# Exploring a minibinder against a Chryseobacterium response regulator

The target is a response regulator from Chryseobacterium, possibly a single domain of it.

Target sequence: MSISIAIVEDEKNYNNALKKVIDYQTDMKVIAQFFDGNTALKNLYDLSPDVVMMDIQLQDMLGIDIIEKLRKGLPQTQFIMCTSFENDEMIFNSLKAGAMGYLIKGESMDKILSSIRDVYNGGAPMSFSIARRVLSHFERNTIEIKEFEELTKRETEIVEL

Starting minibinder: SAEELLELADRYLAQARRSGSDPAARRQILRKLRRLFNRVERRGVDPATQQEIVERVMRVLLIFIRAMQQ

Folding the sequences together gives this model.
Amino acid sequence: MSISIAIVEDEKNYNNALKKVIDYQTDMKVIAQFFDGNTALKNLYDLSPDVVMMDIQLQDMLGIDIIEKLRKGLPQTQFIMCTSFENDEMIFNSLKAGAMGYLIKGESMDKILSSIRDVYNGGAPMSFSIARRVLSHFERNTIEIKEFEELTKRETEIVEL
Amino acid sequence: SAEELLELADRYLAQARRSGSDPAARRQILRKLRRLFNRVERRGVDPATQQEIVERVMRVLLIFIRAMQQ
């Protein structure tokens, strides 16, 4: 039994390199390659792959938007973001959309392969540095929410005289 | 040790599953995760164990994301 993988990546050389490395493995196989978001949107639902390797910035749309549109209809499919760039907000929004992992394109192919296996088994692969950034983003947002809630409560108490 | 740090990560994941809907518990757990990552970075943990710790932490954060979207 092989892990079925779809790749969504508009950079042709990288998309093809991923396919070659993945297809060399005995436990996984690329069943589809997409080079833009629109074709991925049209076809991923019927393919129902086990894992999707998703770039964030595609020429025609954001990969985050694809996940958001498809995740309810693909409850068995796991999404790993694989991208050239890291931005705290995009990383956070990928997780909110339902991505289970976040990889930078400079990662070794061994790390990418292990991440596919991890997410297939229910893991959430990402680098320590990215995970630290996600955690810091959470802390800032949680602290800001508390400060706003305390101010609003004080304002309400003033009005209730 | 690296094994002790992983055990902490497992403990925090269990806490998040039990109380992740409570904002005060979420804030407390987030502080514990920050301290855990500081210890992992300072101590220098083997890559395999580091990856397991990161996995537990990310599962905690996914629990919190779901709770905050409700």

All structures and binding outcomes here are computational predictions, not measurements.

## 1. Q28R+E55S+L61F

Q28R+E55S+L61F improves predicted binding over the starting design and becomes the reference, the design that subsequent mutants are built on and compared with. In binder helix 3, Leu61 lies against the target's Val134, Leu135 and Phe138; Phe61 keeps these and also reaches Met126 and Ala131. Binder position 55 trades contact with target Gly123 for a light touch on Ala124, while position 28 in helix 2 makes no steady contact either way. The larger ring plausibly fills the hydrophobic patch better, but this mutant cannot separate the three contributions.

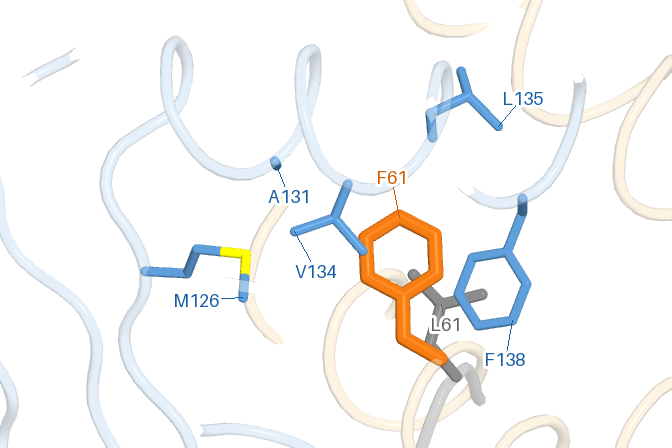
L61F, with the old side chain in gray, the new in orange, and target Met126, Ala131, Val134, Leu135 and Phe138 in blue. Here and below, any dashes link polar atoms that lie close in one sampled model; the text goes by what most predictions agree on, which may be fewer bonds.

## 2. Q51P

Q51P leaves predicted binding essentially unchanged and is not kept. Gln51 in binder helix 3 hydrogen-bonds to target Asp118, whereas proline only grazes target Lys111. That hydrogen bond appears dispensable.

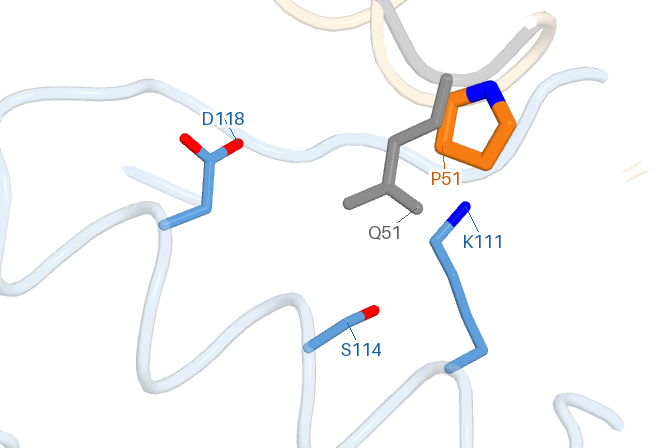
Q51P with target Lys111, Ser114 and Asp118.

## 3. Q50I

Q50I is predicted to be tolerated, without benefit, so the reference stands. Both side chains in binder helix 3 rest against target Phe128, suggesting that extra hydrophobicity adds little here.

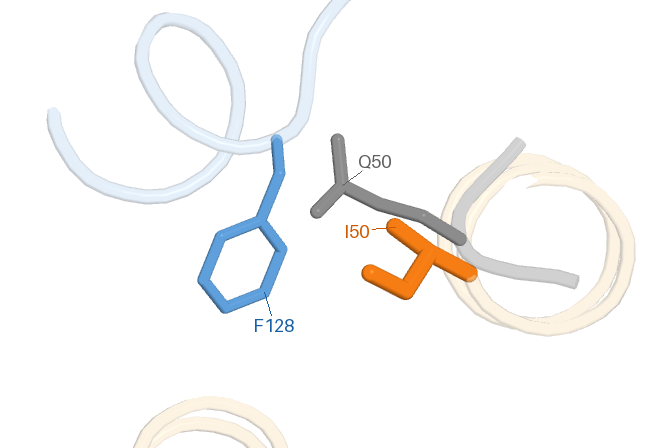
Q50I with target Phe128.

## 4. P23H+L33F+I65V

P23H+L33F+I65V is a much poorer predicted binder. In binder helix 2, position 23 still has no steady contact, and Phe33 makes fuller contact with target Leu135. In helix 3, the shorter Val65 loses target Phe138, as do the binder's Phe64 and Met68. Uncovering this aromatic ring may be the cost, though no replacement is isolated.

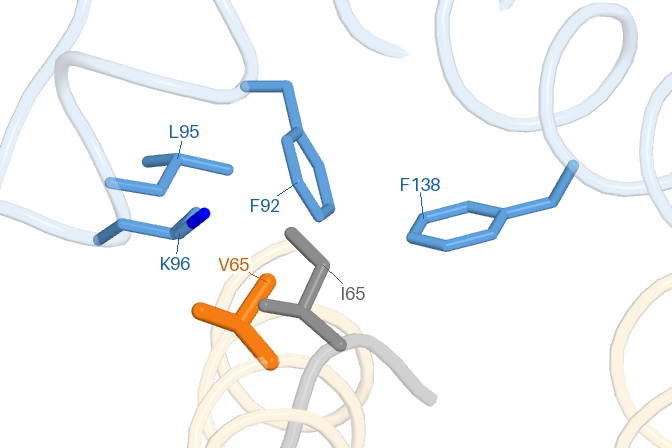
I65V with target Phe92, Leu95, Lys96 and Phe138.

## 5. R26L

With R26L, predicted affinity decreases. Neither side chain at this helix 2 position steadily contacts the target, yet the binder shifts. Its Glu4 and Leu5 reach target Ile158, while its Met58 and Phe61 lose target Met100 and Met126, respectively. Local contacts do not explain the shift.

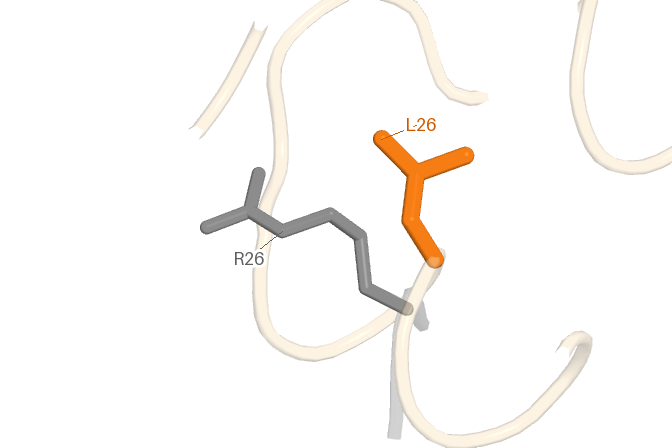
R26L, with the old binder overlaid on the new pose and no target residue near enough to draw.

## 6. R59Q

R59Q is predicted to be advantageous and joins the reference. Both side chains, in binder helix 3, merely brush the target loop from Gly122 to Ala124. Nearby, binder Gln51 gains a hydrogen bond to the backbone of target Ser114, and binder Ser55 gains one to target Asp118, although binder Met58 loses target Leu95. A shorter, neutral residue may let the helix settle more comfortably against the loop.

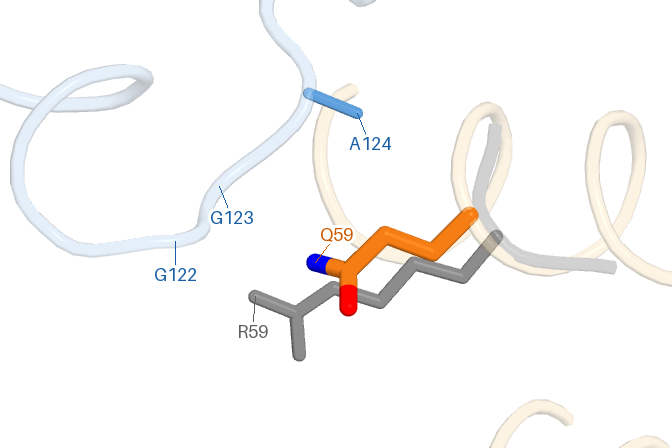
R59Q with target Gly122, Gly123 and Ala124.

## 7. R27E+R34G+I65V

R27E+R34G+I65V sharply reduces predicted binding. In binder helix 2, removing Arg34 sacrifices a salt bridge to target Glu139, a hydrogen bond to Ser136 and packing against Leu135. Binder Glu27 keeps only a glancing contact with target Thr142, and binder Val65 again misses target Phe138. Any of these losses could matter, as could glycine's tendency to destabilize helices.

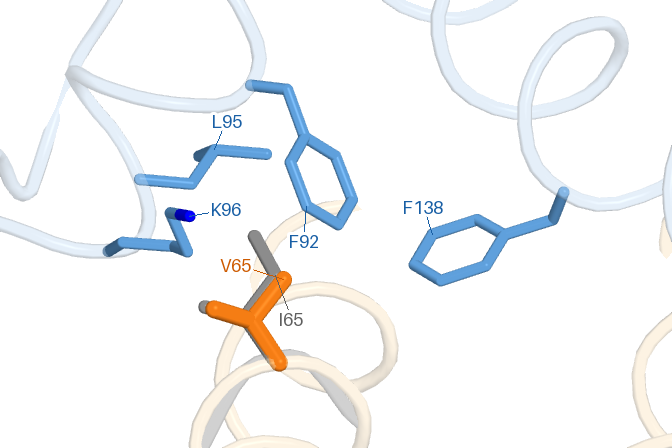
I65V with target Phe92, Leu95, Lys96 and Phe138, the old binder overlaid on the new pose.

## 8. E41D+M58L+F61N

E41D+M58L+F61N is predicted to be severely damaging. The mutant cannot be placed reliably on the target, so its contacts are unknown. In the reference, binder Glu41 forms a salt bridge with target Arg132, while binder Met58 and Phe61 cover largely hydrophobic surface around target Met126. A small, polar asparagine probably suits that surface poorly, but the other replacements may contribute.

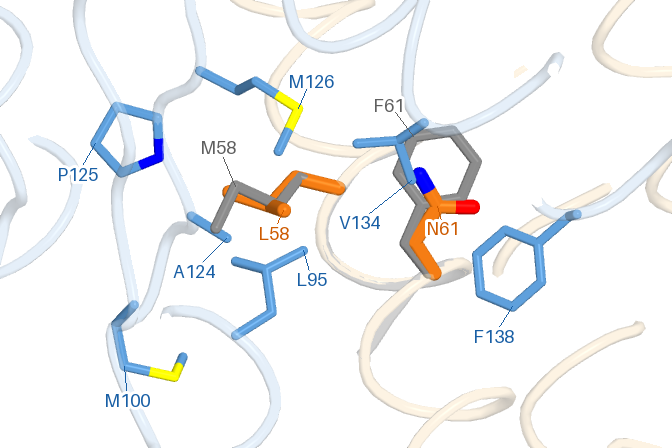
M58L+F61N overlaid on the earlier pose, with target residues including Met100, Met126, Val134 and Phe138.

## 9. E41Q+F61M+I65V

Predicted affinity decreases steeply for E41Q+F61M+I65V. The binder's neutral Gln41 stays against target Phe128 but loses the Arg132 salt bridge. Binder Met61 retains only target Leu135 and Phe138, and binder Val65 this time keeps Phe138 but loses target Phe92 and Leu95. Lost charge pairing and thinner hydrophobic coverage are both plausible causes.

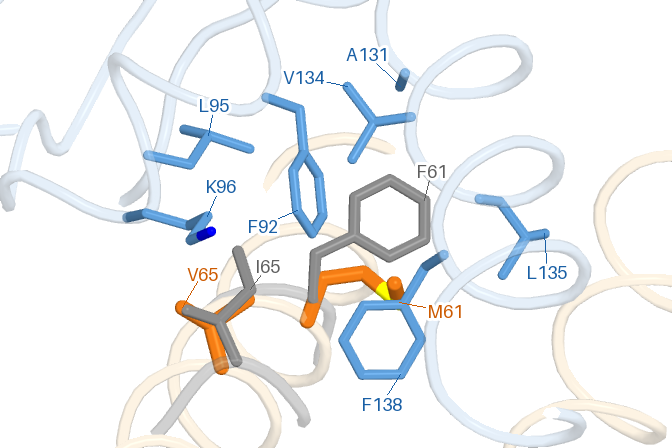
F61M+I65V with target residues including Phe92, Leu95, Leu135 and Phe138.

## 10. S1G

Predicted binding is about unchanged by S1G, which is not carried forward. The binder's first residue has no steady target contact in either form. Binder Gln51 loses its packing and backbone hydrogen bond with target Ser114, suggesting that these are not essential.

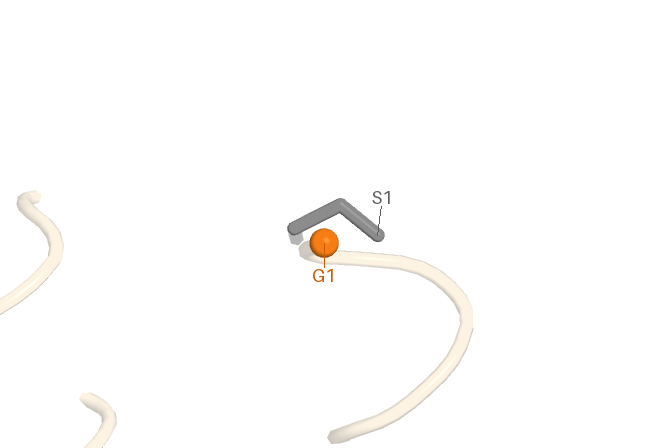
S1G, with no target residue near enough to draw.

## 11. M58Q

M58Q alone makes a far poorer predicted binder. Met58 in binder helix 3 nestles against target Met100, Gly101, Ala124 and Met126. Glutamine hydrogen-bonds to the backbones of Met100 and Met126, but no longer packs against Met100 or Gly101. Burying an amide means stripping away its water, and the new hydrogen bonds probably fail to repay that cost and the lost packing.

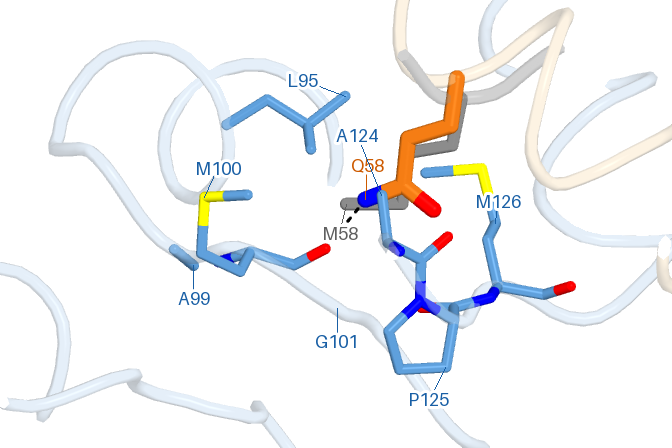
M58Q with target residues including Met100, Gly101, Ala124 and Met126.

## 12. L30H+F37W+Q50I

L30H+F37W+Q50I greatly reduces predicted binding. In binder helix 2, His30 keeps target Phe138 but exchanges Thr142 for Glu139. Binder Trp37 meets the same residues as Phe37, while binder Val40 loses target Phe128 and binder Arg34 loses its hydrogen bond to target Ser136. Since Q50I alone is tolerated in an earlier reference, polarity at 30 or bulk at 37 is the likelier problem.

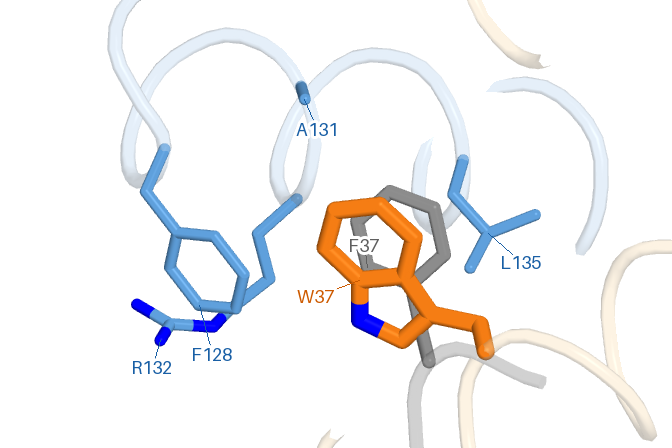
F37W with target Phe128, Ala131, Arg132 and Leu135.

## 13. L33F+L62I+F64I

L33F+L62I+F64I is predicted to be highly damaging. Binder Phe33 has no steady target contact. In helix 3, Ile62 keeps target Met100 but loses Leu95, and Ile64 still meets target Phe138; binder Phe61 also loses target Ala131. Isoleucine branches close to the backbone and may fit this helix face poorly, though the individual effects are unresolved.

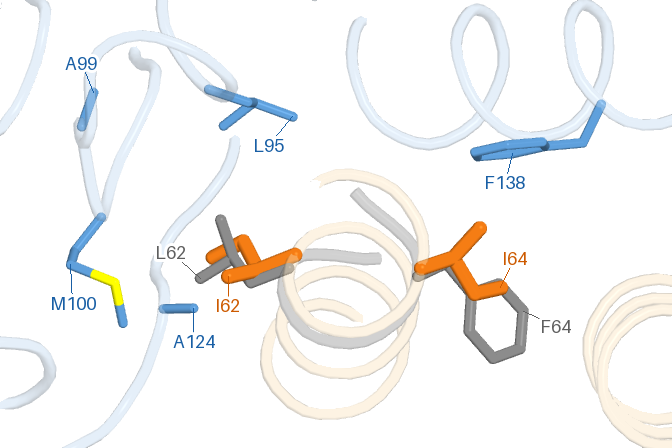
L62I+F64I with target residues including Leu95, Met100 and Phe138, the old binder overlaid on the new pose.

## 14. F37L

F37L increases predicted affinity, and this mutant becomes the reference. Phe37 in binder helix 2 contacts target Phe128, Ala131, Arg132 and Leu135. Leucine keeps only Phe128 and Ala131, while binder Leu30 picks up Leu135. A smaller hydrophobic residue may let the helix seat better, although the contacts alone do not establish why.

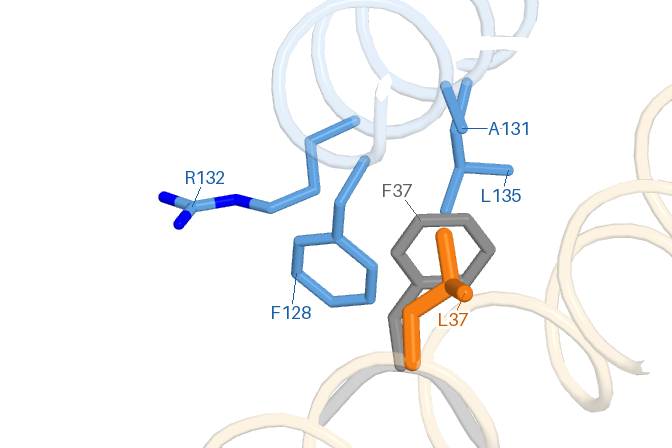
F37L with target Phe128, Ala131, Arg132 and Leu135, the old binder overlaid on the new pose.

## 15. M68L

M68L is predicted to be roughly neutral, so the reference keeps methionine. Near the end of binder helix 3, Met68 lies against target Phe138, which leucine scarcely reaches. This peripheral contact seems to contribute little.

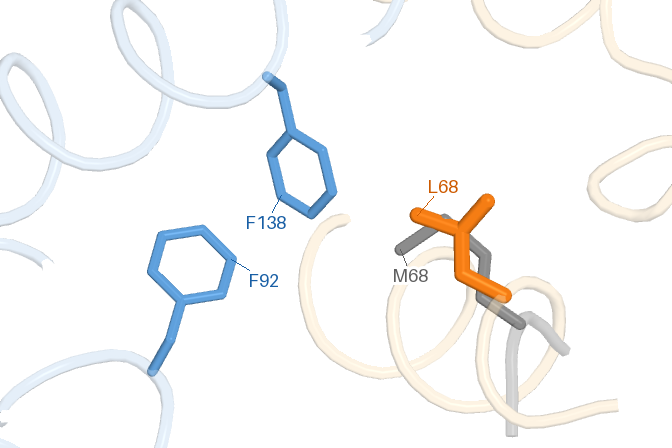
M68L with target Phe92 and Phe138.

## 16. Q50D+Q59I+F61V

With Q50D+Q59I+F61V, predicted binding is strongly reduced. Along binder helix 3, Asp50 loses target Phe128, Ile59 settles against target Gly123, and Val61 retains only target Phe138. Binder Arg34 also loses target Leu135 and Ser136. Valine is probably too small to span the patch that phenylalanine covers, but its effect is not isolated.

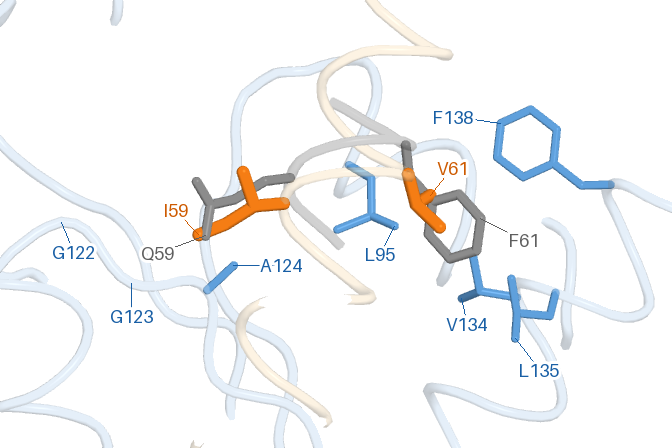
Q59I+F61V with target residues including Gly123, Val134, Leu135 and Phe138.

## The final design and what the target favors

The best design is mutant 14, carrying Q28R+F37L+E55S+R59Q+L61F. It is a far better predicted binder than the starting design, with a confidently modelled interface.

Final sequence: SAEELLELADRYLAQARRSGSDPAARRRILRKLRRLLNRVERRGVDPATQQEIVSRVMQVFLIFIRAMQQ

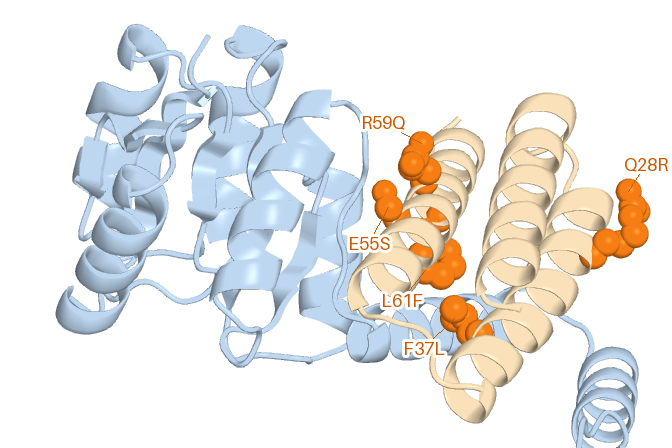
The final complex, with the target in pale blue, the binder in pale orange and side chains that differ from the start as orange spheres.

The predictions favor a hydrophobic face on binder helix 3. Met58 lies against the target's Met100 and Met126 loops, Phe61 spans the surface between target Met126 and Phe138, and Leu62 and Ile65 cover target Leu95. The clearest evidence is at 58, where glutamine alone is very damaging to predicted binding. Support for a large aromatic at 61 and isoleucine at 65 is consistent but comes from combined replacements.

On binder helix 2, they favor leucine over phenylalanine at 37. The best design also retains hydrophobic Leu30, along with Arg34 and Glu41 to pair with target Glu139 and Arg132. Beside the target's Gly122 loop, glutamine is preferred to arginine at binder position 59, while positions 1, 50, 51 and 68 each tolerate the single replacement tried.

The predictions argue against putting polar groups into the hydrophobic core and, less directly, against shrinking 61 or 65, enlarging 37 or removing the salt bridges. Even a residue without target contacts, such as binder Arg26, should not be assumed free to change.